The starting design was a 67-residue minibinder modelled against a Nudix hydrolase domain-containing protein from leotiomyceta.

Target: MMSTIQANTLSRPKYDKMSRMGTMGILVADGKVLLIHRRLKTRTIRIDGPPDSWSFPGGGLDEDETPEQAIVREMKEEIGLDVKIKTVGDEPVWGETDDFLEDDQWRCFFFVLELVDPEQKPKIMEPRKHVGLKWMEWKEMWAMISDDMAGKHKDDGSSERMRFFPSMKNMVGRYPKRSDPVCLEKRL

Starting design: SALALLLNYYSKHLEGIQRIARRRIQRAADEGRNEDGREERRIRAEAARYIRELLRDFAERLRELFA

Co-folded model of the target and the binder:
Amino acid sequence: MMSTIQANTLSRPKYDKMSRMGTMGILVADGKVLLIHRRLKTRTIRIDGPPDSWSFPGGGLDEDETPEQAIVREMKEEIGLDVKIKTVGDEPVWGETDDFLEDDQWRCFFFVLELVDPEQKPKIMEPRKHVGLKWMEWKEMWAMISDDMAGKHKDDGSSERMRFFPSMKNMVGRYPKRSDPVCLEKRL
Amino acid sequence: SALALLLNYYSKHLEGIQRIARRRIQRAADEGRNEDGREERRIRAEAARYIRELLRDFAERLRELFA
């Protein structure tokens, strides 16, 4: 526990001072990953990205936080879960993407996560910001993100369509070989 | 295709770096923080570093794709 990724030396961004940092948590349980549905933005929040979209849970860093500390805090704040980071291929950071929001470049750090206690159940802790939770199989999620990127949505008689936050699309764009869920267990 | 995804990602991100640099230069000028051009030179140098890193990252992702 104390010998793990809690060391703060990993937090240095790859790019110099133009970047802000954000986090995304790939929580794996029972062979599925957890997605969170963002509420339509109102006049009180002016952040780039689609206001009605799905993403992994996560957020920005607080003052003096490492990305590892931030994702653990965000999982508790957003969905009420105590989690730990799973090292994949000797690295605590599973992946990184760059997002461009307004005048800022954001470096988004992705972490594979496990529940500390597997009996925990996710809850929407910030209903002003989030409206739903969904467990999905990795390959299904990947295909749906890819369809969203291509401007394609399934016409299967369902009225529900999933749109994805830019960080999700950037993940698929930067790591096209990670459509195979083995990427959550081993560095490919 | 996977190559098309990589090309789109890196092309979009190159454009993003350049756009952000231009906007930051303009903001510095509007706020009087670039009277001798020093702030502009700093912003352009930072953007150039990001572009070099982006291209190295792209080359690495291409190598992984075709390994």

Binder helix 1 ran from the target's helical N170–P176 stretch, across strand residues D98 and F100, to the acidic D103–Q105 turn. Helix 2 lay beside target Y15, D16 and M18 and reached R174 and K177. All structures and binding effects described here are computed estimates and would need confirming by experiment.

## Design 1: E53D

E53, on binder helix 2, only grazed target K14. Incorporating E53D was predicted to leave affinity about the same, and the starting design remained the incumbent. D53 had no persistent partner, while binder R61 gained a contact with target Y175. The glutamate had probably contributed little.

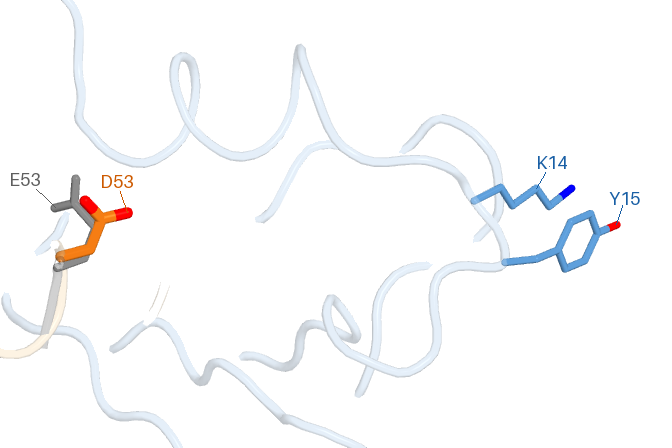
E53D near target K14 and Y15, with the old side chain in gray, the new one in orange and target residues in blue. Throughout, dashed lines are the polar contacts of just the one model drawn; a bond that most other predictions lack is treated as absent in the text.

## Design 2: I20N/R61W

I20, on binder helix 1, rested against target F100, D103, D104 and Q105; R61, on helix 2, lay near the like-charged target R174. When I20N/R61W was tried, modelled binding dropped sharply, and the incumbent stayed. The variant could not be placed reliably. Either a polar group beside F100 or a bulky, uncharged ring at position 61 might have been responsible.

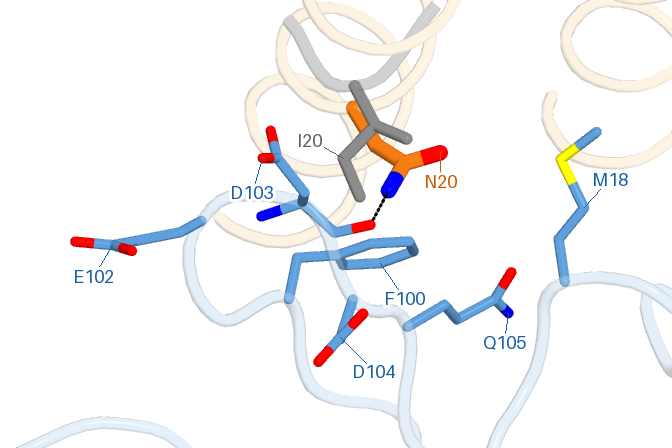
I20N with target M18, F100 and E102–Q105.

## Design 3: A2E

A2, at the start of binder helix 1, touched target P176. The A2E variant was predicted to bind about as well as the incumbent and was not retained. E2 kept the proline contact but formed no salt bridge with nearby target K177, suggesting that the added charge went unused.

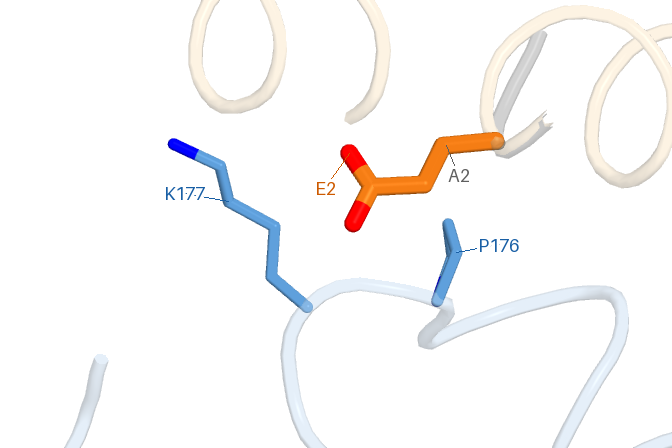
A2E with target P176 and K177.

## Design 4: Y9E

Y9, on binder helix 1, hydrogen-bonded to the target backbone at D98 and lay against N170, G173 and R174. The computed effect of Y9E was to weaken binding greatly, so the incumbent stood. No dependable binding arrangement emerged. Glutamate presumably could not supply the ring's flat surface or donate a hydrogen bond as the hydroxyl could.

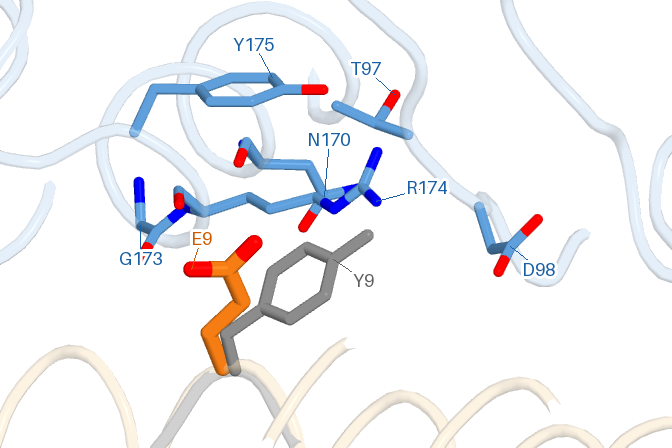
Y9E laid onto the earlier design's pose, with target T97, D98, N170 and G173–Y175.

## Design 5: R61H/L65F

On binder helix 2, R61 lay near target R174, and L65 met target K177 through side-chain contact and a backbone hydrogen bond. Incorporating R61H/L65F was predicted to reduce affinity severely, and the pair was discarded. The binder's position became uncertain. Histidine is shorter than arginine and mostly neutral, and phenylalanine is bulkier than leucine, but their effects could not be separated.

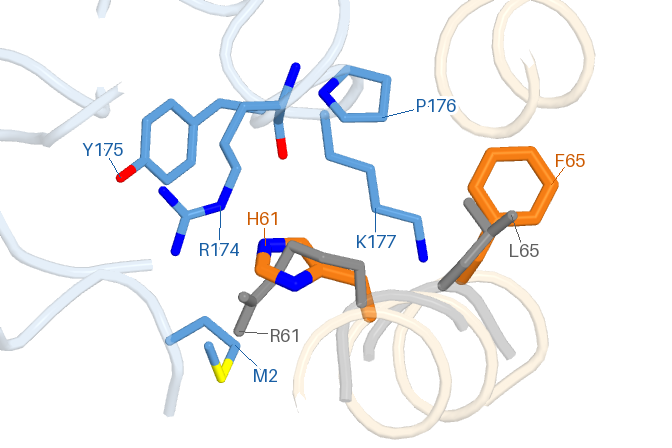
R61H/L65F with target M2 and R174–K177.

## Design 6: R61K

Binder R61, with its positive charge close to target R174, was next replaced alone. With R61K, binding held steady in the model, and the incumbent was kept. K61 stayed near that like charge and leaned against R174 and Y175. A long, positively charged side chain apparently suited this site in either form.

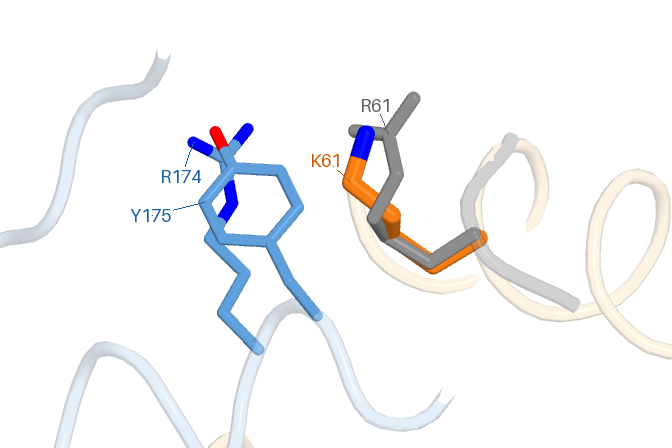
R61K with target R174 and Y175.

## Design 7: R23N

R23, on binder helix 1, lay against target D103 and formed a salt bridge with it. The R23N variant bound about the same by prediction and was not carried forward. N23 hydrogen-bonded to D103, while binder I20 lost touch with target Q105. A neutral donor seemed an adequate substitute for the ion pair.

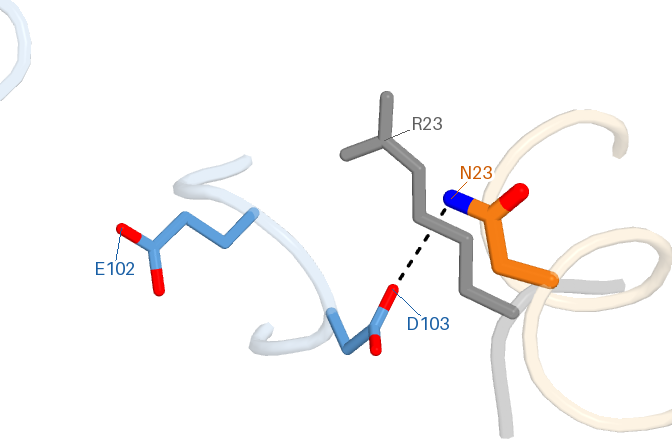
R23N with target E102 and D103.

## Design 8: E64D

E64, near the end of binder helix 2, was linked to target K177 by a backbone hydrogen bond. What E64D did to predicted binding was strengthen it, and this design became the incumbent. D64 preserved the bond; elsewhere, binder R23 no longer lay snugly against target D103. These contacts did not explain the gain.

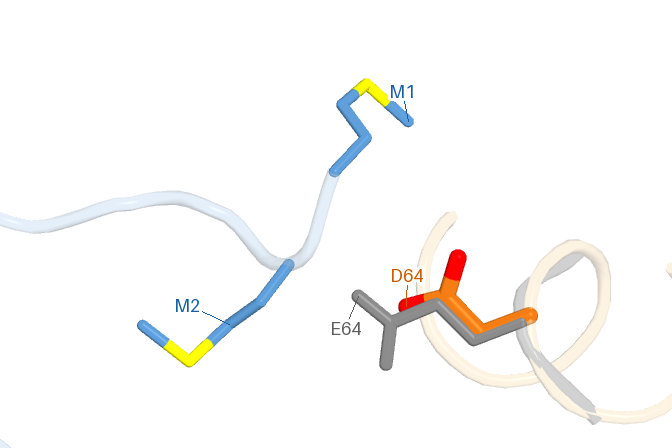
E64D with target M1 and M2.

## Design 9: E46K

E46, on binder helix 2, had touched target M18 in the starting design. Incorporating E46K was not expected to alter affinity appreciably, and the E64D incumbent remained. K46 also met M18. The contact probably used the aliphatic stem common to both residues, making the sign of the charge unimportant.

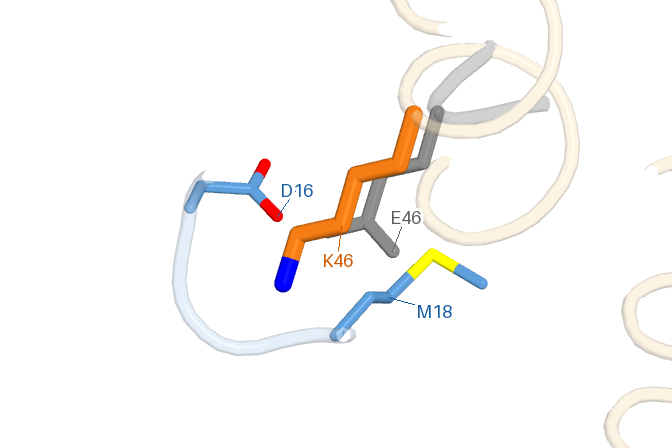
E46K with target D16 and M18.

## Design 10: A2K/K12R

On binder helix 1, A2 touched target P176, while K12, initially hydrogen-bonded to target N170, had no lasting contact in the incumbent. When A2K/K12R was tried, modelled binding rose, and both replacements were carried forward with E64D. K2 maintained the proline contact, and R12 hydrogen-bonded to N170. Arginine's longer reach and broad donor group may have helped, although neither replacement was tested alone.

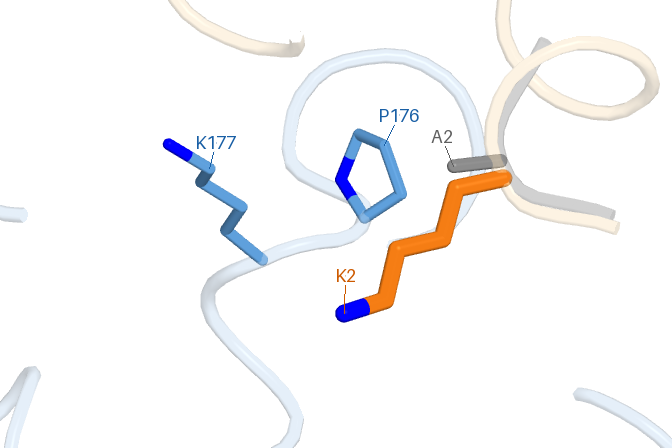
A2K with target P176 and K177.

## Design 11: R61Q

In the new incumbent, binder R61 rested against target R174 and Y175, near the positive charges of R174 and R178. The R61Q variant was predicted to bind far worse and was dropped. It had no well-defined placement, although removing a like charge might have seemed helpful. Since lysine had been tolerated, length or positive charge probably mattered more than local repulsion.

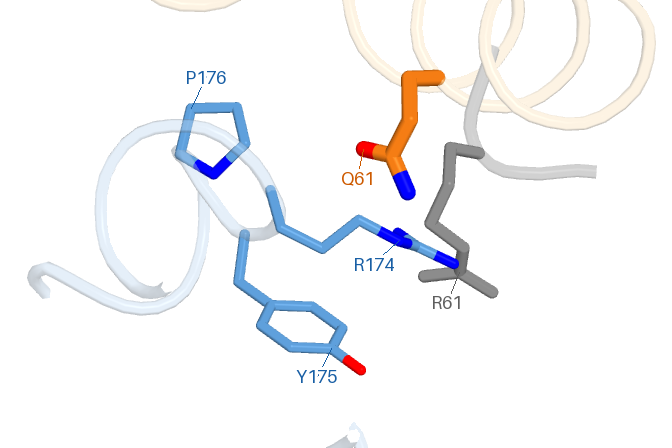
R61Q with target R174, Y175 and P176.

## Design 12: Y9Q/E46N

Binder Y9 still bridged the target's D98 backbone and N170, G173 and R174, whereas binder E46 now lacked a regular partner. The computed effect of Y9Q/E46N was a large weakening of binding, leaving the incumbent in place. No reliable complex was obtained. Loss of the tyrosine was the likelier cause, given the earlier results at both positions, but the pair did not isolate it.

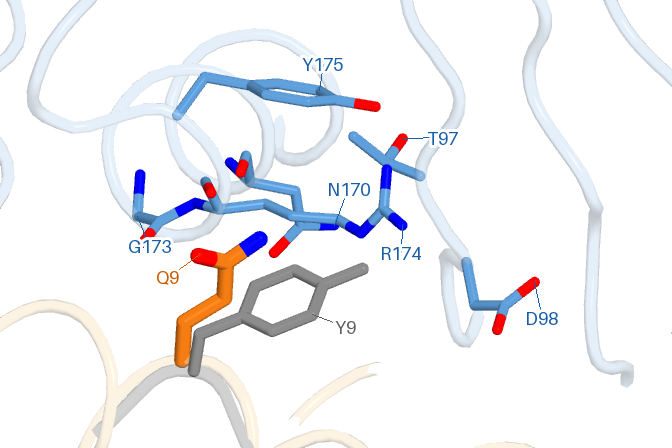
Y9Q laid onto the earlier design's pose, with target T97, D98, N170 and G173–Y175.

## Design 13: K2V/I20L

On binder helix 1, K2 touched target P176, and I20 sat against target F100 and D103–Q105. Incorporating K2V/I20L was predicted to lower affinity substantially, and neither replacement was kept. V2 and L20 retained the same partners, while binder L65 lost its side-chain contact with target K177. Altered branching at position 20 or the loss of lysine at position 2 may have mattered, but the contacts hardly accounted for so large a drop.

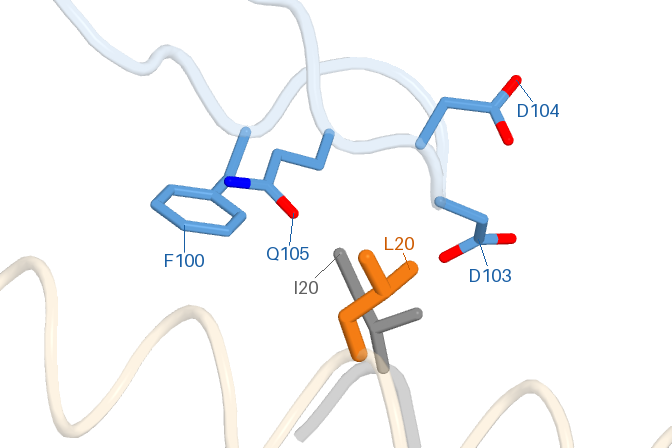
I20L with target F100, D103, D104 and Q105.

## Design 14: Y9H/Y50E

Binder Y9 held its hydrogen bond to the target's D98 backbone and its seat against N170, G173 and R174; Y50, on helix 2, only brushed target D16 and Q105. With Y9H/Y50E, binding fell steeply in the model, and the incumbent was unchanged. The binder could not be positioned with confidence. Histidine may have been too short to span the site, though a new acid near target D16 could also have contributed.

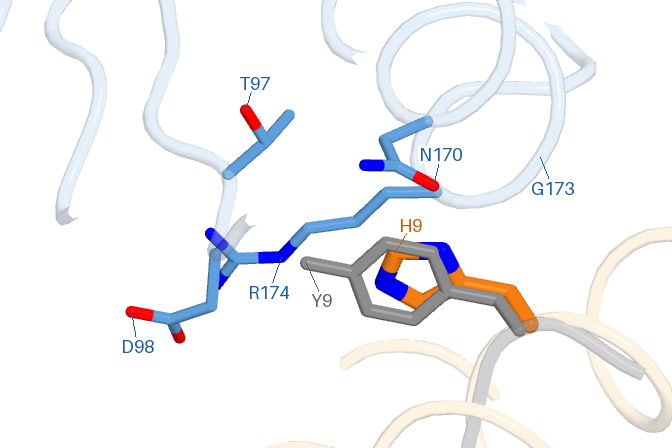
Y9H with target T97, D98, N170, G173 and R174.

## Design 15: H13V

H13, on binder helix 1, hydrogen-bonded to the target's D98 backbone and contacted D98 and F100. The H13V variant was predicted to bind better and became the incumbent. V13 kept both side-chain contacts without the hydrogen bond; binder I17 lost contact with target F100, and I20 with target D104. A compact nonpolar group may have fitted beside F100 well enough to outweigh those losses.

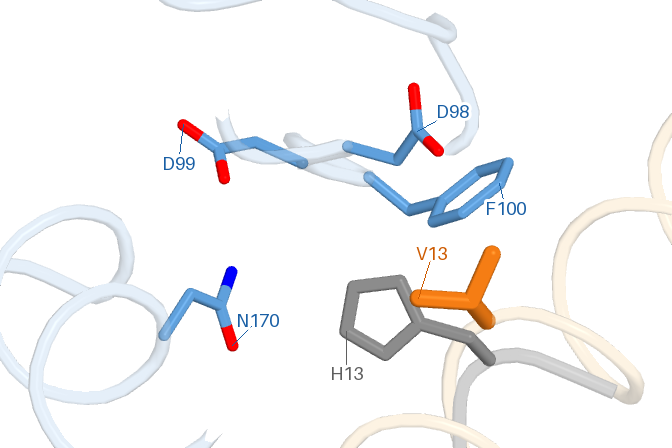
H13V with target D98, D99, F100 and N170.

## Design 16: Y9W

Binder Y9 continued to link the target's D98 backbone with N170, G173 and R174. What Y9W did to computed binding was weaken it markedly, and the replacement was not adopted. No trustworthy placement was found. Aromatic character was evidently insufficient: the larger indole probably could not reproduce both tyrosine's fit and the position of its hydroxyl.

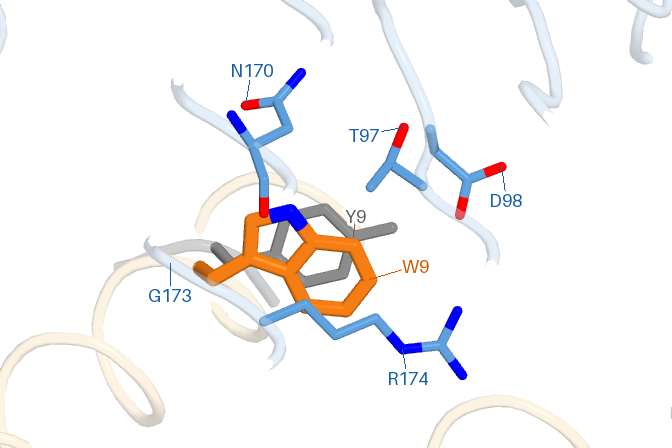
Y9W with target T97, D98, N170, G173 and R174.

## Final design and target preferences

The best design overall was design 15, carrying A2K/K12R/H13V/E64D. It had a confidently modelled interface and was predicted to bind far better than the starting design.

Final design: SKLALLLNYYSRVLEGIQRIARRRIQRAADEGRNEDGREERRIRAEAARYIRELLRDFAERLRDLFA

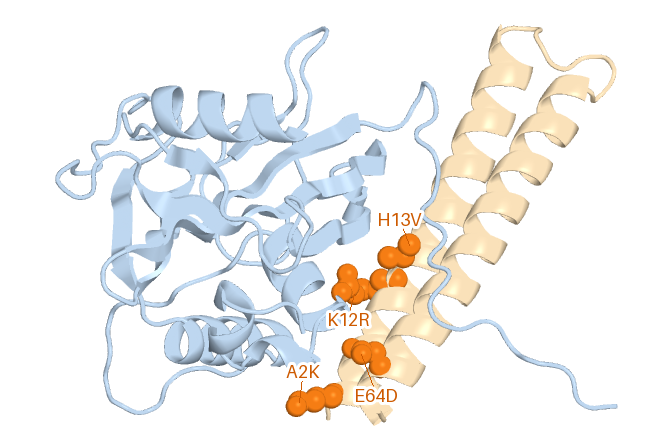
The final complex, with the target in pale blue, the binder in pale orange and side chains that differ from the start as orange spheres.

The predictions favored an interface centered on target N170–K177 and the neighboring D98 and F100. Around target R174, binder L6 supplied nonpolar contact, Y10 a hydrogen bond and D57 a salt bridge. Binder L5 covered target V172 and P176, and binder R24 paired with target D16. None of these binder residues was varied, so their importance rested on modelled contacts alone.

Among the tested binder positions, the predictions most clearly favored tyrosine at 9, bonded to the target's D98 backbone, and a long, positive side chain at 61, despite the adjacent target R174. They also preferred compact, nonpolar valine at 13 beside target F100, aspartate at 64, and lysine at 2 together with arginine at 12, the latter bonded to target N170. Positions 23, 46 and 53 tolerated the single replacements tried. The predictions argued against replacing Y9, even with another aromatic residue, or putting a neutral residue at 61. They also supported keeping I20, Y50 and L65, though less certainly, because these were changed only alongside other positions.